Researcher: How does an antibody grip a patch where greasy side chains lie among charged ones, on helices and the loops beside them? It needs to cover the hydrophobic parts without leaving polar groups buried and unpaired. The target is a LysR family transcriptional regulator from Francisella, possibly just one domain of it.

The target sequence: MSQTFEKVVDKNVIEGTRYFISLVDLGSYTAVKNYYSVEISTVRNKLELLESYLGVKLTTPSRNKIDITDDGKKYYLSCNKARLYSQCLY

The starting Fv, numbered sequentially along each chain: VH: EVQLVESGGGLVKPGGSLRLSCAASGFNLSLYNTHWVRQAPGKGLEWVSSIIVLLDTSYYADSVKGRFTISRDNSGNSLFLQMNSLRVEDTAVYYCARPGITEQNNQAGVGFDNWGQGTLVTVSS VL: QSVLTQTPSASGTPGQRVTISCSGSRSNIGDGDVYWFQQFPGAAPQLLIYRSNIRLSGVPARFSGSKSDTSASLAISGLRSEDEAHYYCAAWDFSKRSLVFGGGTKVTVL

Predicted structure:
Amino acid sequence: MSQTFEKVVDKNVIEGTRYFISLVDLGSYTAVKNYYSVEISTVRNKLELLESYLGVKLTTPSRNKIDITDDGKKYYLSCNKARLYSQCLY
Amino acid sequence: EVQLVESGGGLVKPGGSLRLSCAASGFNLSLYNTHWVRQAPGKGLEWVSSIIVLLDTSYYADSVKGRFTISRDNSGNSLFLQMNSLRVEDTAVYYCARPGITEQNNQAGVGFDNWGQGTLVTVSS
Amino acid sequence: QSVLTQTPSASGTPGQRVTISCSGSRSNIGDGDVYWFQQFPGAAPQLLIYRSNIRLSGVPARFSGSKSDTSASLAISGLRSEDEAHYYCAAWDFSKRSLVFGGGTKVTVL
């Protein structure tokens, strides 16, 4: 039984996770950029912050294609299976 | 507020063992990567061990592999470092640390601003 | 041996600028964030800079950080006697999956 528990998931981690899931689903930075109407640099920045937070790389740099790391596949599957962002972000 | 409090340090003879504890409050320890860092007297900071939550794996500095074990008790919200086969060169102040997200002027980043105050381990005859 | 290579010492008179270098690799400084810590004698380290160039709240503006390629730098402009301390760079190494540190720089105020 939890006492007063304020789970404050940082908005940047939530947003970075959404960008990462969409990057895997849509297959390119350009598709994610267009879907969210943001700059590619914004997407990259949020993914880098997410990677720093998790302590693992989720993607590797790749020309015109997304190369998802083994850690990235694990994180993606964790988020999709739970269907609850709060669970995969903890 | 996030707090980390180390305990369990003390004087021990070479070959002995100690178990360090880090009591966490203000956050759920099981959801964050956590680290032990040490500093020998008059020396620099040295990373010791980490738990990487996403990988469900612990990593160790070469100098402590096979002798130290990092673990946690989620029900007690505590991080531990079991130190066996202690050597004189393990003499240090041991800190636990938890990175988190810090934001300043709309620029967010991972901050290593949550450290305990440390617990001293002295290994000597 | 520290994983990151730091300038071992630096000195200046009050008002001068002191620069501390920190050299690493792609898997730490190149790919990730650089941290700078200040440590006074007998005290725990205190975070000054995170994400390579962002000052933690309360850190004076005379401290600035930068990063280029696999190297990082901490500058102290307008040096003051209270800046006499040890300074450590650190970064997360994505390959080693560990927090790596420099050997520290002793800043002396003459």

Modeller: Every structure and outcome here is a computed view of the interface, with no laboratory measurement behind it. At the start, VH Leu54, Leu55, Ile101 and Val110 cover a largely hydrophobic stretch that includes target Leu49, Tyr53, Leu54 and Val56. VL Trp92 and Phe94 lie around target Gly55, and VL Arg97 forms a salt bridge with target Asp71.

Researcher: VH Leu31, in CDR-H1, has no lasting contact with the target. What does L31N do?

Modeller: Predicted affinity falls sharply, and the complex has no reliable pose. The old contacts don't explain why.

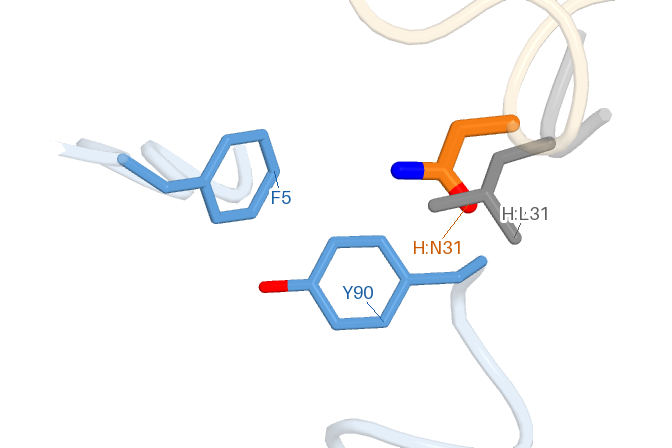
VH L31N is overlaid on the earlier pose near target Phe5 and Tyr90, with the old side chain gray, the new one orange and target residues blue. Each close-up shows one of several predicted models, with close polar atoms joined by dashes; the text follows the consensus of the predictions, so the two can differ.

Researcher: VL Phe94, in CDR-L3, rests against target Glu51, Gly55, Val56 and Lys57. What about F94Y?

Modeller: It brings a large fall in predicted affinity, with no trustworthy pose. The added hydroxyl may be hard to accommodate in this setting, but that is a guess.

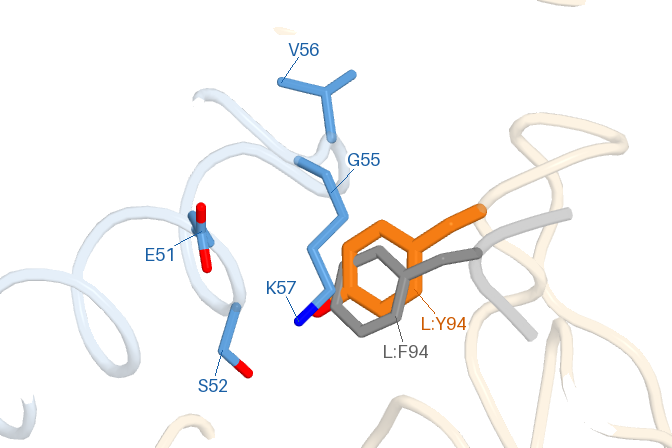
VL F94Y is shown with target Glu51, Ser52, Gly55, Val56 and Lys57.

Researcher: Take VH Y32H, L55I and I101L with VL D31H. VH Tyr32 grazes target Tyr53, and VL Asp31 grazes target Lys57. VH Leu55 packs against target Val56 and has a backbone hydrogen bond with Lys74, while VH Ile101 meets target Asp10, Val13, Leu49 and Tyr53.

Modeller: Predicted affinity falls steeply, again without a dependable pose. Swapping leucine and isoleucine moves a branch point, which could spoil close packing, but no single replacement can be blamed.

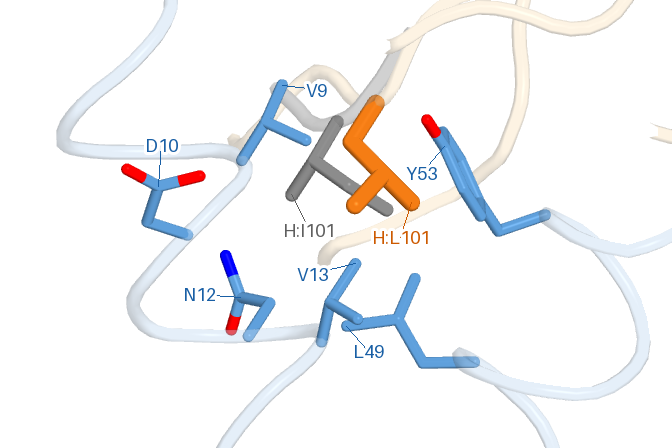
VH I101L appears with target Asp10, Val13, Leu49 and Tyr53.

Researcher: And VH L31H, at that leucine with no stable partner?

Modeller: The fall in predicted affinity is large, and no convincing pose emerges. Leu31 may help shape its loop in the starting design, though the contacts cannot show that.

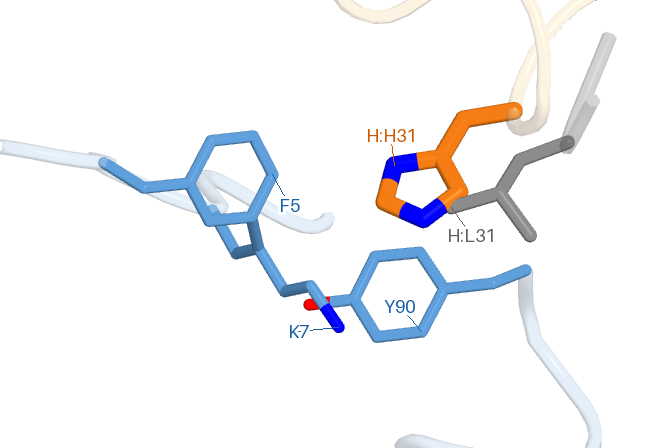
VH L31H is overlaid on the earlier pose near target Phe5, Lys7 and Tyr90.

Researcher: Suppose VH L31N comes with VH N33P and VL W92N. VH Asn33 only brushes target Tyr53, while VL Trp92 packs against target Gly55 and hydrogen-bonds to its backbone.

Modeller: Predicted affinity rises, and this design becomes the incumbent. VH Asn31 now lies against target Val9 and makes a backbone hydrogen bond with Tyr53, whose side chain offers a surface for VH Pro33. VL Asn92 only skims target Ser52 and Gly55, and VH Tyr59 gains a hydrogen bond to target Asp71. Proline may stiffen CDR-H1 in a useful shape. Since L31N alone had the opposite effect, the credit belongs to the combination.

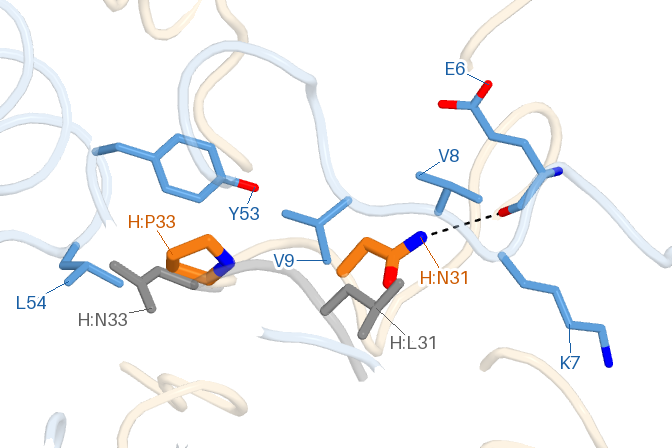
VH L31N and N33P are shown in the new pose with target Lys7, Val9, Tyr53 and Leu54.

Researcher: VL Lys96, in CDR-L3, has no regular partner on the target. How does K96L fare?

Modeller: Predicted affinity is about level, so the incumbent stays. The pose differs, but leucine finds no partner either, suggesting that this charge matters little.

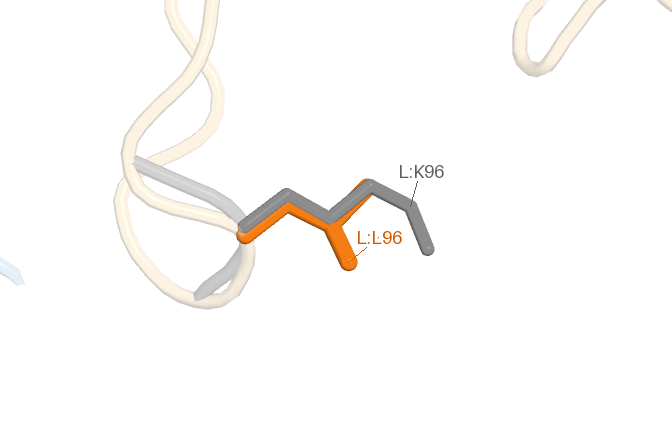
VL K96L is shown in the new pose, with no target residue close enough to draw.

Researcher: Consider VH S30K, I52L and E103F. Ser30 makes no steady contact, Ile52 presses on target Leu54, and Glu103 has a salt bridge to target Lys11 and a hydrogen bond to Asn12.

Modeller: Predicted affinity falls a long way, leaving no credible pose. Phenylalanine can replace neither of glutamate's polar interactions, a plausible cause, although the other replacements could contribute.

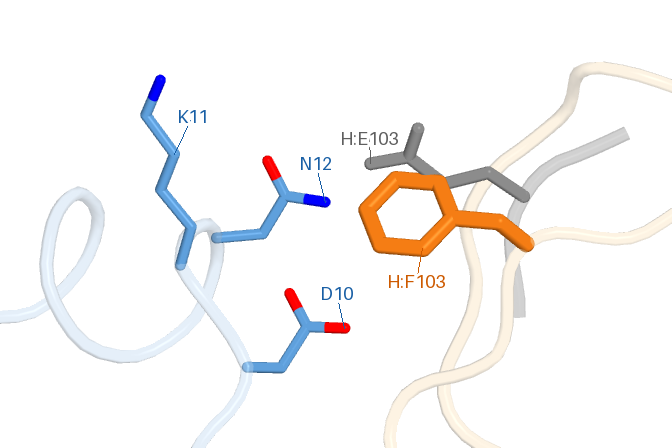
VH E103F appears with target Asp10, Lys11 and Asn12.

Researcher: What of VL N92S, where the asparagine lightly touches target Ser52 and Gly55?

Modeller: There is little change in predicted affinity, and Asn92 is retained. In a different pose, serine has no consistent contact, so those light touches probably add little.

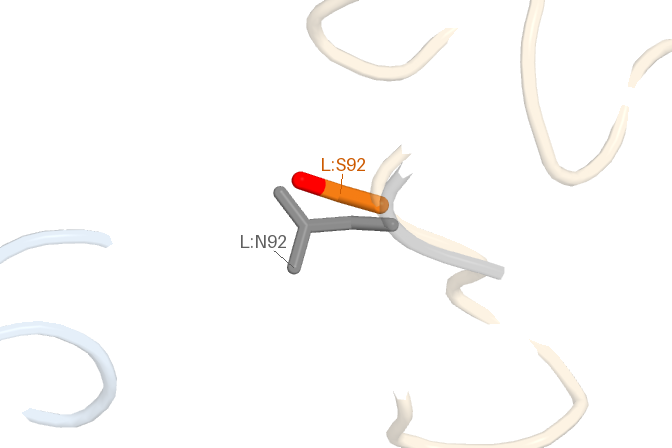
VL N92S is shown in the new pose, with no target residue within drawing range.

Researcher: VH Leu55, in CDR-H2, now sits against target Val56 and Tyr75. What happens with L55K?

Modeller: Predicted affinity falls, and the incumbent stands. Lysine holds no steady contact, and VH Ile52 leaves target Leu54, although VH Leu54 picks up target Lys74. A charged tip probably suits this hydrophobic patch poorly.

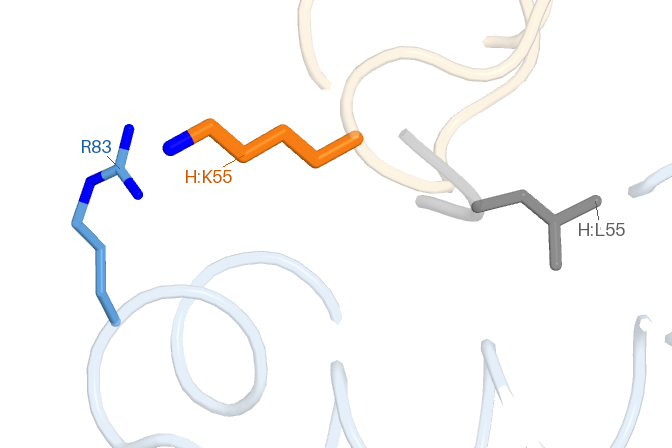
VH L55K is shown in the new pose near target Arg83.

Researcher: Nearby, VH Val53 does not consistently reach the target. What does V53F do?

Modeller: With it, predicted affinity rises, giving a new incumbent. Phenylalanine makes no steady contact either, so the interface offers no explanation. It might support CDR-H2 from within the antibody.

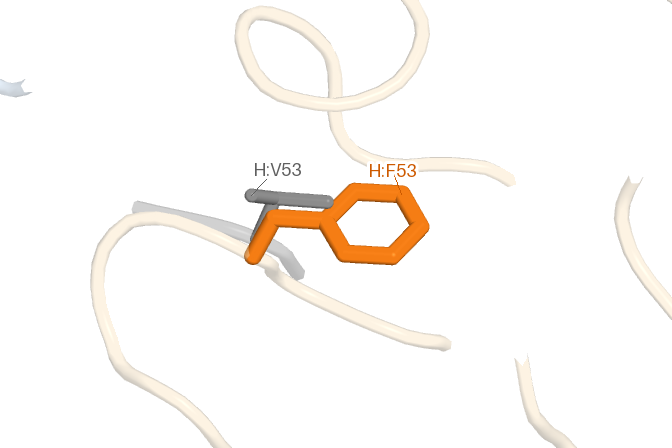
VH V53F is shown, with no target residue near enough to include.

Researcher: Now pair VH T102V with VL F94Y. Thr102, in CDR-H3, has no stable contact, and Phe94 covers target Gly55, Val56 and Lys57.

Modeller: The pair produces a rise in predicted affinity and is carried forward. VL Tyr94 covers the same residues, and VH Val102 remains without a partner. VH Ile101 gains packing on target Val13 and VL Asn92 hydrogen-bonds to the backbone of target Ser52, while VH Leu54 loses target Leu54. F94Y alone was damaging in the starting design, so its effect seems to depend on its surroundings, and it cannot be separated from T102V here.

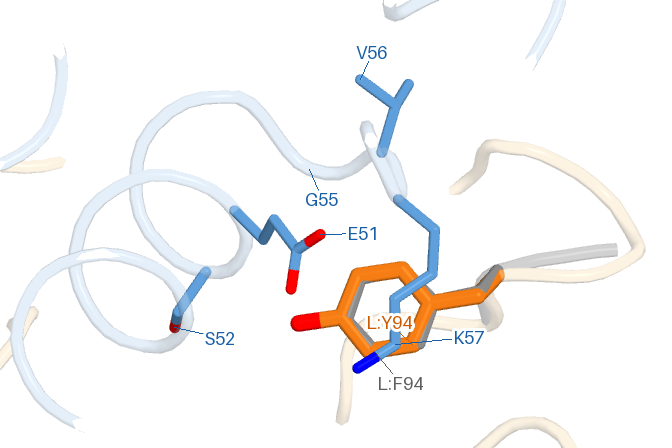
VL F94Y appears with target Glu51, Ser52, Gly55, Val56 and Lys57.

Researcher: What about VH I52V, T57A, P99V and A108P together? Ile52 packs against target Leu54, Thr57 brushes Lys74, Pro99 lies on Tyr53, and Ala108 meets Asn12.

Modeller: Predicted affinity rises, and all four enter the incumbent. Each position keeps its partner, and VH Pro108 also reaches target Leu49. The pose shifts, bringing VH Leu54 against target Leu54 and Leu84 and giving VH Asp56 a backbone hydrogen bond with target Lys74. VH Pro33, Leu55 and Tyr59 lose contact with target Leu54, Asp71 and Val56, respectively. Better hydrophobic packing may outweigh those losses, but no one replacement earns the credit.

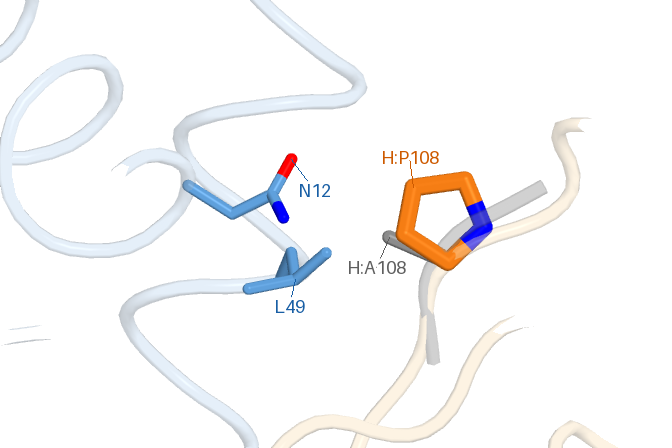
VH A108P is shown with target Asn12 and Leu49.

Researcher: VH Ile101 nestles among target Asp10, Val13, Leu49 and Tyr53. What follows from I101V?

Modeller: Predicted affinity holds roughly steady, and isoleucine stays. Valine trades target Val13 for Asn12 and keeps the rest. Being hydrophobic and branched at the same carbon, it probably fills the space in much the same way.

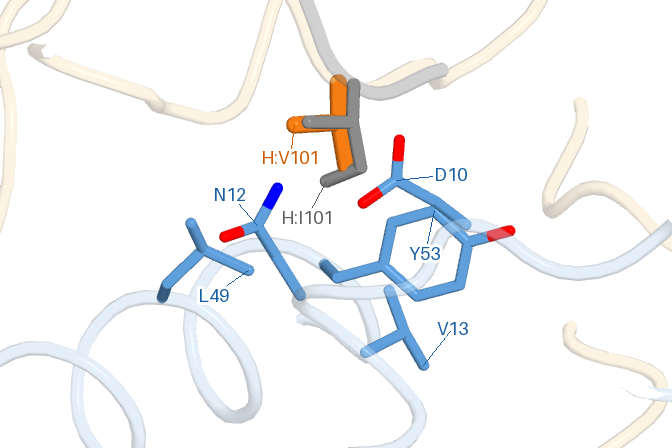
VH I101V appears with target Asp10, Asn12, Val13, Leu49 and Tyr53.

Researcher: Take VH G26D, Y32I, V52I and I101H. Gly26 has a backbone hydrogen bond with target Lys7, Tyr32 skims Val8 and Tyr53, Val52 rests on Leu54, and Ile101 has the partners just described.

Modeller: Predicted affinity falls heavily, so none is kept. In a shifted pose, VH Asp26 loses the hydrogen bond, Ile32 only grazes target Tyr53, and Ile52 still meets target Leu54. VH His101 makes only glancing contact with target Asp10, Leu49, Ser52 and Tyr53. VH Leu54 and Pro108 let go of target Leu84 and Asn12, and VL Asp31 loses its backbone hydrogen bond with target Lys57. A flat, polar ring in place of isoleucine is a likely culprit, though it is not isolated.

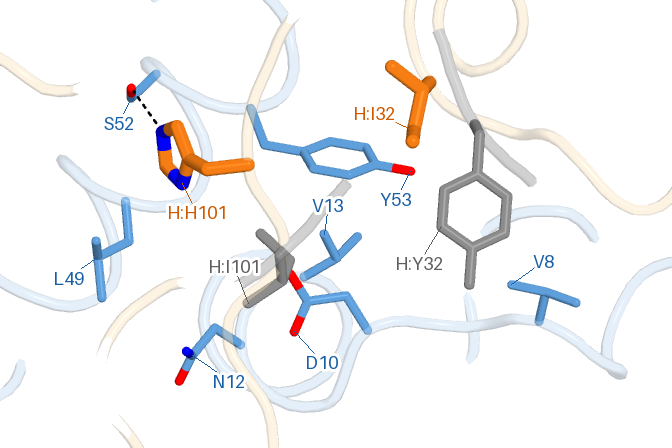
VH I101H and Y32I are shown with target Val8, Asp10, Leu49, Ser52 and Tyr53.

Researcher: VL Gly32, in CDR-L1, has no persistent contact. And G32A?

Modeller: Predicted affinity is essentially unchanged, and the incumbent remains. Alanine gains no partner. Neighbouring VL Asp31 loses its backbone hydrogen bond with target Lys57, which suggests that bond is dispensable.

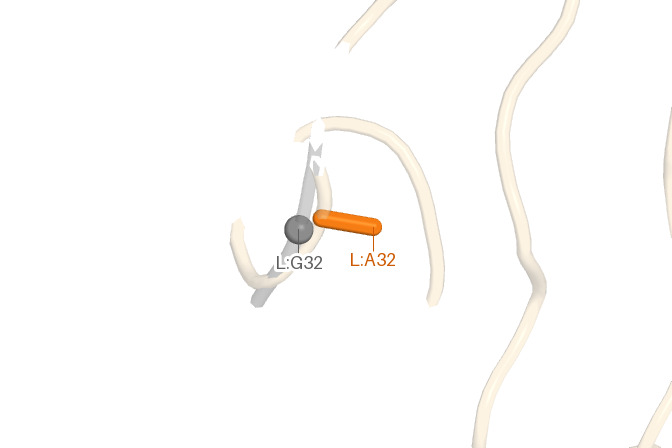
VL G32A is shown, with no target residue close enough to draw.

Researcher: Which design comes out best, and what does this target want?

Modeller: The best carries VH L31N, N33P, I52V, V53F, T57A, P99V, T102V and A108P, with VL W92N and F94Y. Its predicted affinity is far above that of the start, and its interface is modelled with confidence.

Its sequence: VH: EVQLVESGGGLVKPGGSLRLSCAASGFNLSNYPTHWVRQAPGKGLEWVSSIVFLLDASYYADSVKGRFTISRDNSGNSLFLQMNSLRVEDTAVYYCARVGIVEQNNQPGVGFDNWGQGTLVTVSS VL: QSVLTQTPSASGTPGQRVTISCSGSRSNIGDGDVYWFQQFPGAAPQLLIYRSNIRLSGVPARFSGSKSDTSASLAISGLRSEDEAHYYCAANDYSKRSLVFGGGTKVTVL

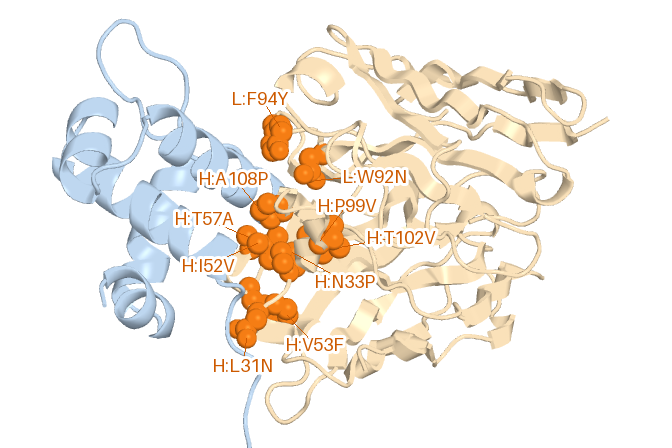
The final complex has the target pale blue, the binder pale orange and the side chains that differ from the start as orange spheres.

Modeller: The predictions favor compact hydrophobic side chains at the centre. VH Pro33, Val99, Ile101 and Val110 gather around target Tyr53, with valine also acceptable at 101, and VH Pro108 covers target Asn12 and Leu49. VH Val52, Leu54 and Leu55 meet target Leu54 and extend over Val56, Tyr75 and Leu84. An aromatic ring at VL 94 lies along target Gly55 to Lys57, and VH Phe53 is preferred to valine despite making no steady contact.

Around the edge, they favor polar partners: VH Gly26 and Asn31 with target Lys7, VH Asp56 with target Lys74, VL Asn92 and Tyr94 with target Ser52, and VL Arg97 with target Asp71. They argue against lysine at VH 55 and, less firmly because other replacements came along, against histidine or leucine at VH 101 and phenylalanine at VH 103. They also warn against judging a replacement outside its context, since VH L31N and VL F94Y each lower predicted affinity alone in the starting design, yet both belong to the best one.